The starting design is a 125-residue nanobody that sits with all three CDR loops against a eukaryotic peptidyl-tRNA hydrolase. All structures and binding effects described here are computed, not measured.

Target sequence: MRRVDASASAPASTKTTDDELYQFIVLRKDLGRALRWPLGALAAQCAHAAVSAVWTYADREDTREYCSKENMANMRKVVLEIKNESQLTALSEKLKGDGIEHALWREQPEDVVTCLATRPYRRSVVGGYFKKCNLAKDVFGAAKEGDSS

Starting nanobody: EVQLLESGGGEVQPGGSLRLSCAASGFTFSFRMMSWYRQAPGKQREWVSTINKFGVIEYAESVKGRFTISRDNAKNTLYLQMSSLRAEDTAVYYCAKASLSRSDGDDDIDAVDYWGQGTLVTVKP

Backbone model:
Amino acid sequence: MRRVDASASAPASTKTTDDELYQFIVLRKDLGRALRWPLGALAAQCAHAAVSAVWTYADREDTREYCSKENMANMRKVVLEIKNESQLTALSEKLKGDGIEHALWREQPEDVVTCLATRPYRRSVVGGYFKKCNLAKDVFGAAKEGDSS
Amino acid sequence: EVQLLESGGGEVQPGGSLRLSCAASGFTFSFRMMSWYRQAPGKQREWVSTINKFGVIEYAESVKGRFTISRDNAKNTLYLQMSSLRAEDTAVYYCAKASLSRSDGDDDIDAVDYWGQGTLVTVKP
Repeated sequence: MRRVDASASAPASTKTTDDELYQFIVLRKDLGRALRWPLGALAAQCAHAAVSAVWTYADREDTREYCSKENMANMRKVVLEIKNESQLTALSEKLKGDGIEHALWREQPEDVVTCLATRPYRRSVVGGYFKKCNLAKDVFGAAKEGDSS
Repeated sequence: EVQLLESGGGEVQPGGSLRLSCAASGFTFSFRMMSWYRQAPGKQREWVSTINKFGVIEYAESVKGRFTISRDNAKNTLYLQMSSLRAEDTAVYYCAKASLSRSDGDDDIDAVDYWGQGTLVTVKP
């Protein structure tokens, strides 16, 4: 996918999914798997991070477009998983060092980092930072009694 | 400052029951994941059961159906009700305050912030 070029003519036949605006949300996998947080608590972490990122960076052009009336029915997000707090913090430091704006959510009263969310970005701009992250398929499968630890 | 004080251990016949207690202080008990571990002579300390702040419970396969973990947040106390005890349950039992911060290489035993002193459970042969 070619980077969006503001000088290029935008033909009407361009695919609607070309370089769309996304929030990338990264949730600690171990919250559900090791710490057994239930679905509602995990979902809340993602919501906290996403709202925080949008509000913190409300004046960015991409954020205004993402939150515009015409985009309100879409507001695309990708929810990804990362192994633990150490890896999430390392990802946040990499994003920070490269100027990729995001919110890192620290849950109270536990005072632990749980989730990060980028502000809205074109997928082509930031997608590469998340190539090693899997879709969040295992964070919501809280085990019943008797499942292996 | 953190203290975990186990009690309730002792000698019991096979098939018998015991209730272990762990009195906790020095932290906000109600929002911490708490666990029981045990260590038999000559063996590594092994995980037994866990209860998180949401009341989600897990058991090691070897104790499932025989042990019941519970907590009383008003009394800052963790419990382990043990029944149908077997000789292989003989061990020192430890109350543990689980870590909520985890890193690469962690396993269950490395993910404990604080250990209690332990209480001995002996199941007679």

Numbering is sequential along each chain, not by an antibody scheme. In CDR1, Phe31 lies against target Pro109 and Glu110, and Met33 against target Leu35. In CDR2, Asn52 hydrogen-bonds to the target backbone at Leu35 and Arg36, Phe54 covers target Trp37, Pro38 and Ala41, and Val56 leans on target Arg36. Binder Lys53 and Glu58 form salt bridges with target Glu110 and Arg36, respectively. CDR3, from Leu100 to Asp104, adds hydrogen bonds to target Arg28 and Asn84 through Gln87.

## Variant 1: positions 52 and 53

The p.Asn52Trp/p.Lys53Tyr variant is predicted to bind more weakly than the start, which remains the parent sequence. It has no reliable pose, so the cause is an inference: tryptophan may not reproduce the hydrogen bonds of binder Asn52, and tyrosine lacks the charge to pair with target Glu110.

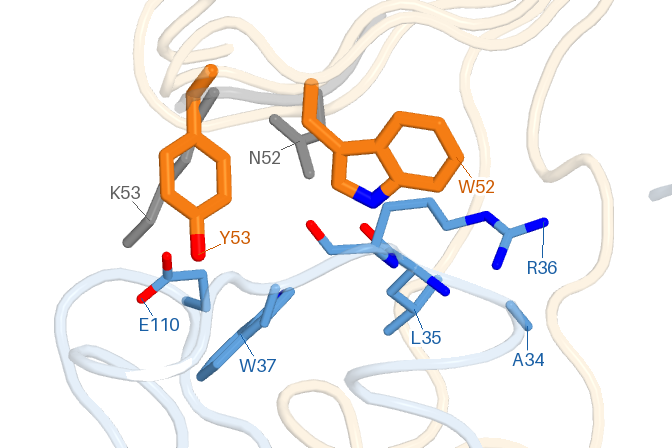
Replacements p.Asn52Trp/p.Lys53Tyr are overlaid on the parent pose near target Leu35, Arg36 and Glu110, with old side chains gray, new ones orange and target residues blue. Throughout, dashed lines are the polar contacts of just the one model drawn; the text follows the consensus of the predictions, so the two can differ.

## Variant 2: positions 54 and 101

With p.Phe54Ile/p.Ser101Lys, the nanobody is predicted to bind far more weakly. It cannot be placed with confidence. Isoleucine removes the aromatic face offered to target Trp37 and Pro38, while a long lysine replaces the hydroxyl bonded to target Glu85. Either could be responsible.

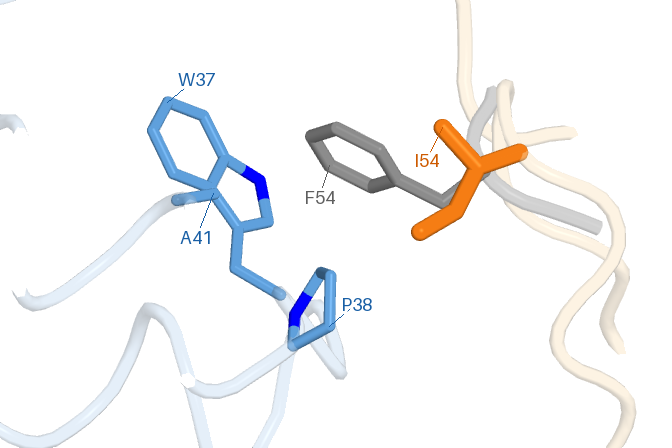
Replacement p.Phe54Ile is overlaid on the parent pose beside target Trp37, Pro38 and Ala41.

## Variant 3: positions 31 and 108

Combining p.Phe31Leu/p.Asp108Val gives a design predicted to bind more tightly. Binder Leu31 keeps target Pro109 but leaves Glu110, and binder Val108 meets target Arg36, where aspartate had no stable partner. The pose shifts, shedding some contacts but adding a salt bridge from binder Asp106 to target Arg33. The new CDR3 contacts may outweigh the losses, and both replacements enter the parent sequence.

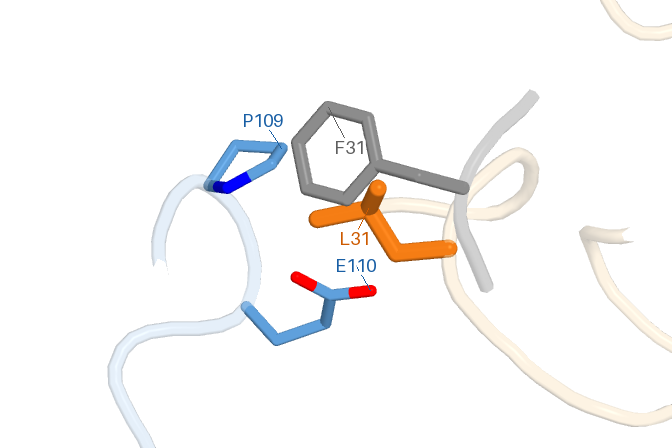
Replacement p.Phe31Leu appears beside target Pro109 and Glu110.

## Variant 4: positions 100 and 108

Against this new parent sequence, p.Leu100Tyr/p.Val108Ile is predicted to bind more weakly. Binder Tyr100 reaches target Leu35 but gives up leucine's backbone hydrogen bond to target Arg28 and its packing against Glu110 and Val112. Binder Ile108 loses target Arg36. Both larger side chains appear to fit less well.

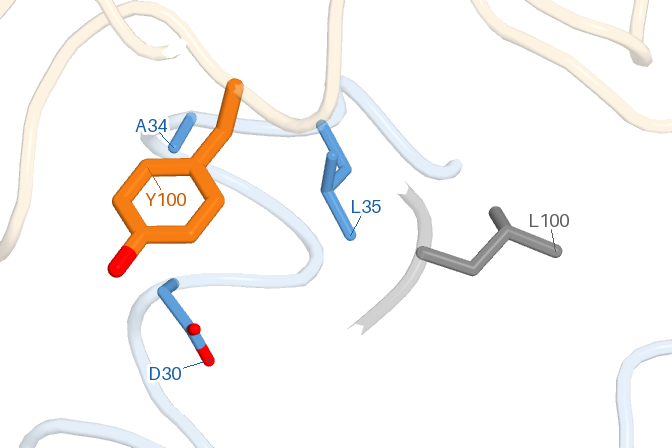
Replacement p.Leu100Tyr is shown near target Asp30, Ala34 and Leu35, with the parent overlaid on the new pose.

## Variant 5: positions 33 and 52

The p.Met33Val/p.Asn52Trp variant is predicted to bind much more weakly. No dependable pose emerges. Valine may be too short to reach target Leu35 as methionine does, and tryptophan again removes the amide that bonds to the target backbone there.

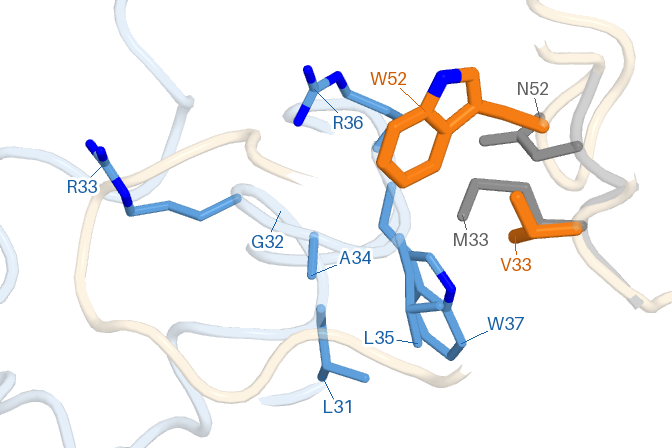
Replacements p.Met33Val/p.Asn52Trp are overlaid on the parent pose along target Leu31 through Trp37.

## Variant 6: positions 58 and 109

A nanobody carrying p.Glu58Asp/p.Ile109Glu is predicted to bind more tightly. Binder Asp58 preserves the salt bridge to target Arg36, while binder position 109 has no lasting contact before or after. The benefit may be indirect: in the shifted pose, binder Val56 regains target Arg36, and binder Ser101 bonds to target Asp30 and the Glu85 backbone. Both replacements are carried forward.

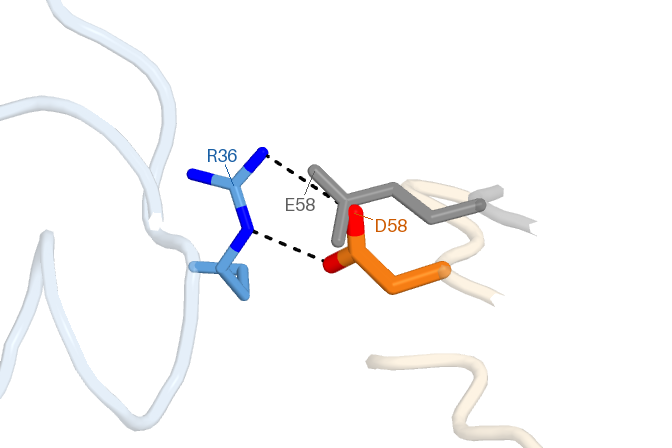
Replacement p.Glu58Asp appears beside target Arg36.

## Variant 7: positions 56 and 99

With p.Val56Tyr/p.Ser99Trp, the design is predicted to bind far more weakly. In the parent sequence, Val56 rests on target Arg36 and Ser99 only grazes target Leu35. Two large rings may crowd this segment, though the variant's placement is too uncertain to confirm it.

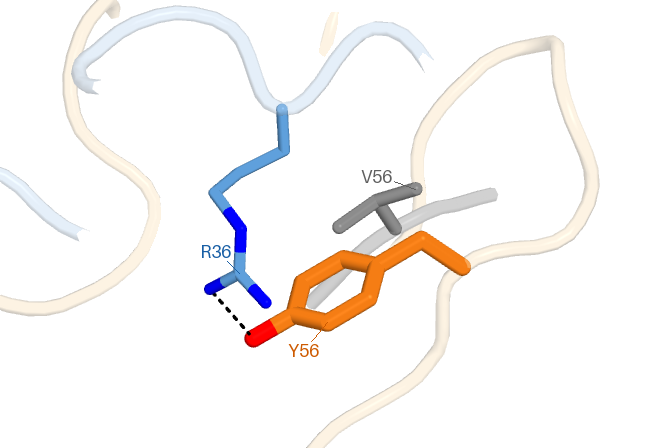
Replacement p.Val56Tyr is shown with target Arg36.

## Variant 8: positions 33 and 100

The pair p.Met33Gln/p.Leu100Met yields a variant predicted to bind much more weakly. Local contacts do not explain this well: binder Gln33 loses target Arg36 but bonds to the Ala34 backbone, and binder Met100 trades target Val112 for Leu35, Trp37 and Glu110. The cost may lie in the shifted pose, where target Asp30 loses its hydrogen bond to binder Ser101 and its packing with binder Arg102.

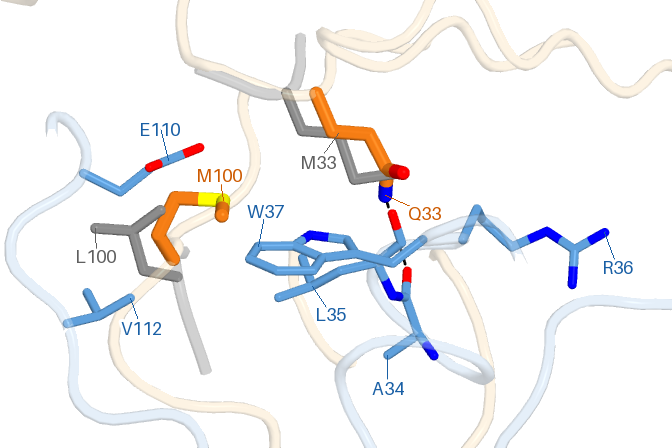
Replacements p.Met33Gln/p.Leu100Met appear among target Ala34 through Trp37, Glu110 and Val112.

## Variant 9: positions 56 and 58

The p.Val56Ile/p.Asp58Lys variant is predicted to bind far more weakly. Binder Lys58 puts a positive charge beside target Arg36, turning a salt bridge into a likely repulsion. Binder Ile56 meets target Pro38 instead of Arg36, and the altered pose costs CDR3 hydrogen bonds to target Asp30 and Glu85.

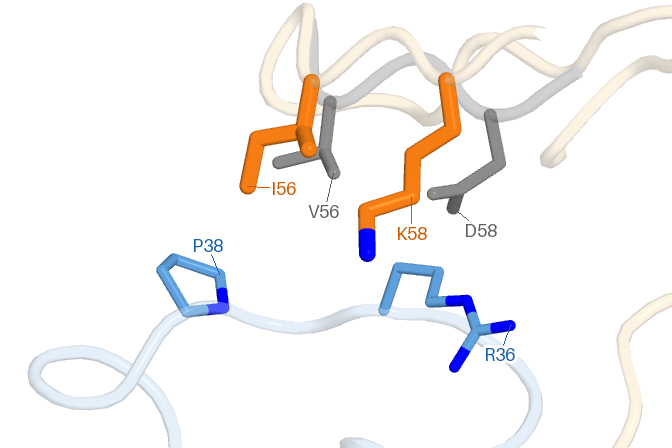
Replacements p.Val56Ile/p.Asp58Lys are shown with target Arg36 and Pro38.

## Variant 10: positions 52 and 101

After p.Asn52Ser/p.Ser101Thr, the nanobody is predicted to bind much more weakly. Its pose is unresolved. Serine may fall short of the target backbone at Leu35 and Arg36, while threonine's extra methyl may disturb the hydroxyl's bonds to target Asp30 and Glu85.

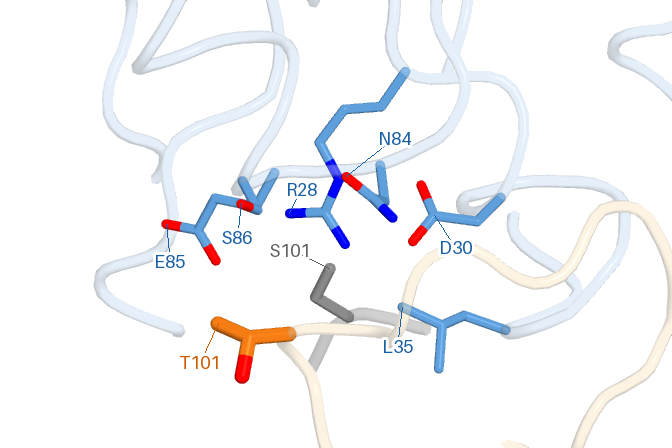
Replacement p.Ser101Thr appears near target Arg28, Asp30 and Asn84 through Ser86.

## Variant 11: positions 52 and 56

The design with p.Asn52Pro/p.Val56Thr is predicted to bind far more weakly. It too lacks a trustworthy pose. Proline cannot donate asparagine's hydrogen bonds and may reshape CDR2, while threonine makes the surface facing target Arg36 more polar.

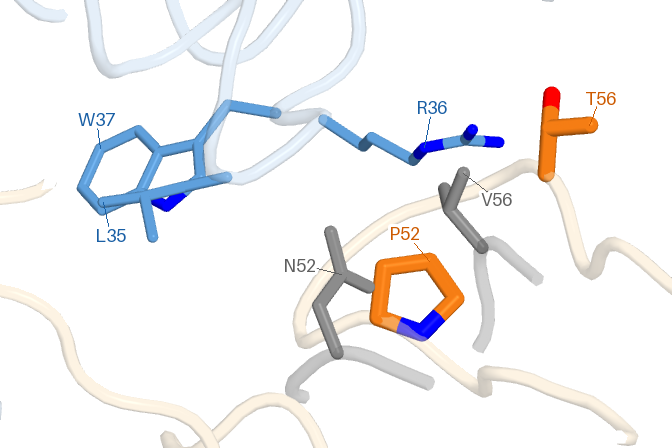
Replacements p.Asn52Pro/p.Val56Thr are shown beside target Leu35, Arg36 and Trp37.

## Variant 12: positions 100 and 104

Carrying p.Leu100Lys/p.Asp104His, the nanobody is predicted to bind much more weakly. Binder Lys100 retains target Arg28 and Val112 and adds a bond to the Glu110 backbone. Binder His104, however, only brushes target Lys83, where aspartate bonds to Lys83, Asn84 and Gln87. Those lost bonds, or the cost of placing a charge against nonpolar surface, could explain the result.

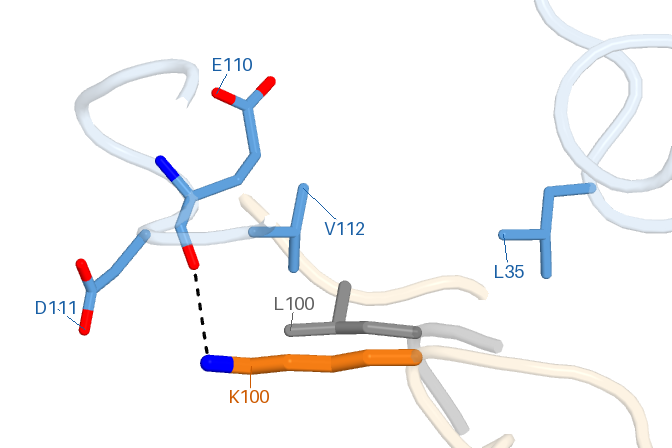
Replacement p.Leu100Lys appears with target Leu35 and Glu110 through Val112.

## Variant 13: positions 33 and 102

The p.Met33Leu/p.Arg102Pro variant is predicted to bind far more weakly. Binder Leu33 merely skims target Ala34 and Leu35, while binder Pro102 loses arginine's backbone hydrogen bonds to target Asp30 and Asn84. Proline has no backbone NH and restricts loop shape, which may be why the pose shifts and binder Leu100 and Ser101 also lose their former bonds.

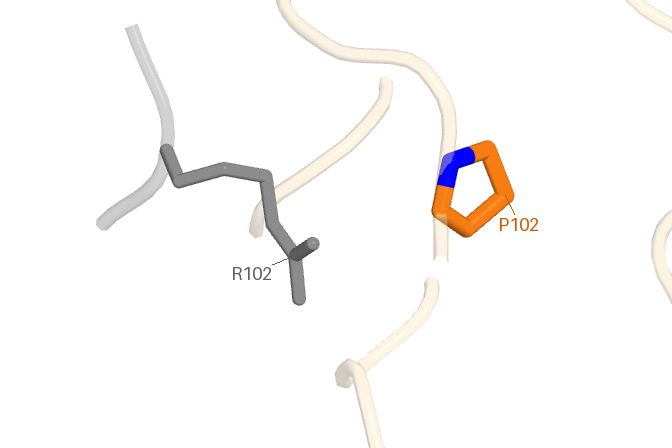
Replacement p.Arg102Pro is shown with the parent overlaid on the new pose and no target residue close enough to draw.

## Variant 14: positions 56 and 103

Introducing p.Val56Asp/p.Ser103Arg gives a variant predicted to bind much more weakly. No convincing pose is found. Aspartate removes valine's nonpolar surface from beside target Arg36, and arginine may bring unwelcome bulk and charge near target Lys83, which serine only lightly touches.

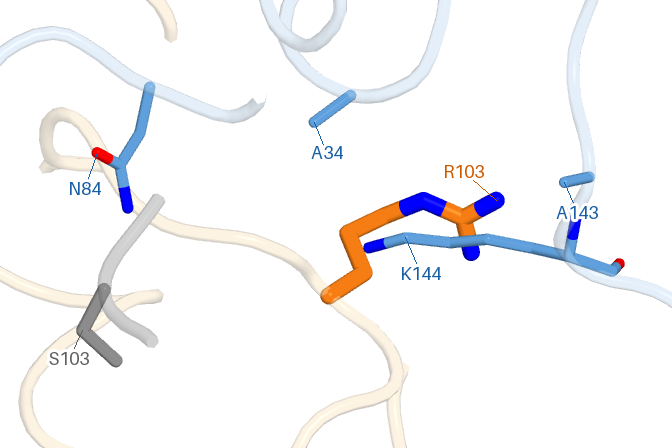
Replacement p.Ser103Arg is overlaid on the parent pose near target Ala34, Asn84, Ala143 and Lys144.

## Variant 15: positions 58 and 102

With p.Asp58Glu/p.Arg102Val, the nanobody is predicted to bind more tightly. The restored binder Glu58 still pairs with target Arg36. Binder Val102 keeps the backbone bonds to target Asp30 and Asn84 and extends its packing from Asp30 and Ala34 to Leu35, suggesting that a compact nonpolar group suits this site. As the pose shifts, binder Trp47 meets target Lys144, although binder Asp104 loses some hydrogen bonds. Both replacements join the parent sequence.

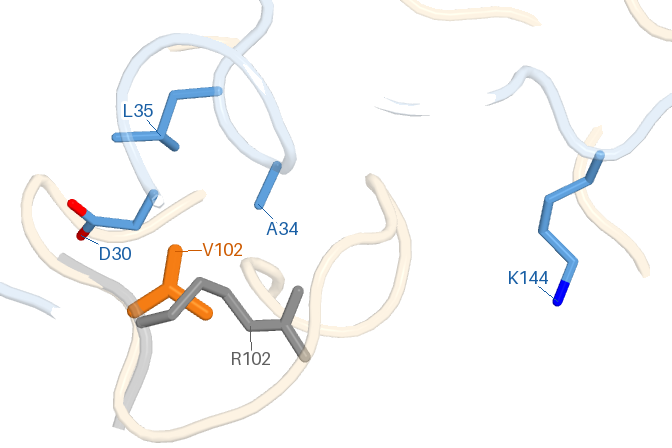
Replacement p.Arg102Val appears among target Asp30, Ala34, Leu35 and Lys144.

## Variant 16: positions 59 and 101

The p.Tyr59Ile/p.Ser101Thr variant is predicted to bind far more weakly. Binder position 59 loses only a glancing contact with target Glu145. Binder Thr101 presses against target Glu85 and Val112 instead of bonding to the Glu85 backbone, and its neighbours lose their bonds to target Arg28 and Asn84. The added methyl plausibly disrupts a close fit, though it is never tested alone.

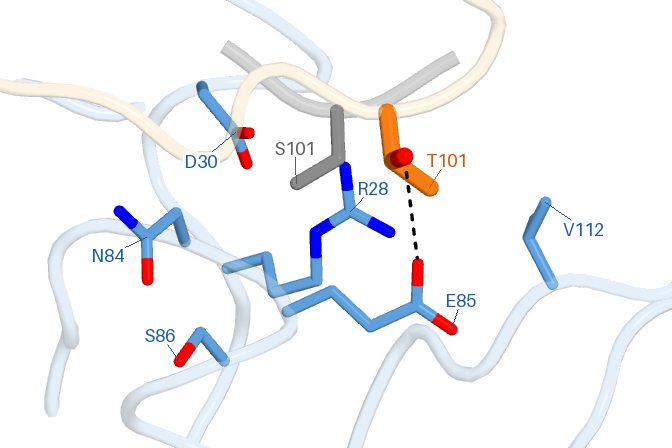
Replacement p.Ser101Thr is shown near target Arg28, Asn84, Glu85 and Val112.

## The resulting design and the target's preferences

Variant 15 is the best overall and is predicted to bind far more tightly than the start, with a confidently modelled interface. Its net replacements are p.Phe31Leu/p.Arg102Val/p.Asp108Val/p.Ile109Glu.

Final nanobody: EVQLLESGGGEVQPGGSLRLSCAASGFTFSLRMMSWYRQAPGKQREWVSTINKFGVIEYAESVKGRFTISRDNAKNTLYLQMSSLRAEDTAVYYCAKASLSVSDGDDVEDAVDYWGQGTLVTVKP

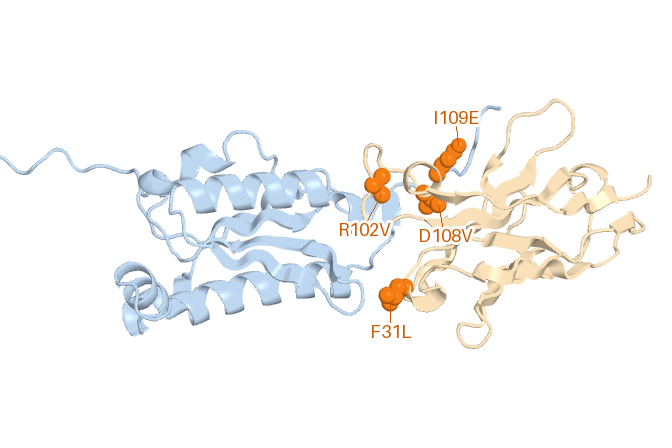
The final complex shows the target in pale blue and the binder in pale orange, with side chains that differ from the start as orange spheres.

Because replacements come in pairs, preferences at single positions are inferences. Along target Leu35 through Ala41, the predictions favor a flexible nonpolar side chain at binder position 33, a hydrogen-bonding amide at 52, an aromatic ring at 54 and a small nonpolar group at 56. Binder Leu31 and Lys53 cover target Pro109 and Glu110.

In CDR3, they favor Leu100, a small unbranched Ser101 and a compact Val102, which together hydrogen-bond to target Arg28, Asp30, Asn84 and Glu85, largely through backbone atoms. Acidic binder residues complement the surrounding positive charges: Asp104 pairs with target Lys83, Asp106 with target Arg33, and Asp107 and Glu109 with target Lys144. Target Arg36 accepts either acid at binder position 58, with binder Val108 alongside.

The predictions argue against replacing binder Asn52, putting a positive charge at 58 or proline at 102, and adding bulk at 99 through 101. They favor side chains that add packing while leaving the loop's backbone hydrogen bonds at 100 through 102 in place.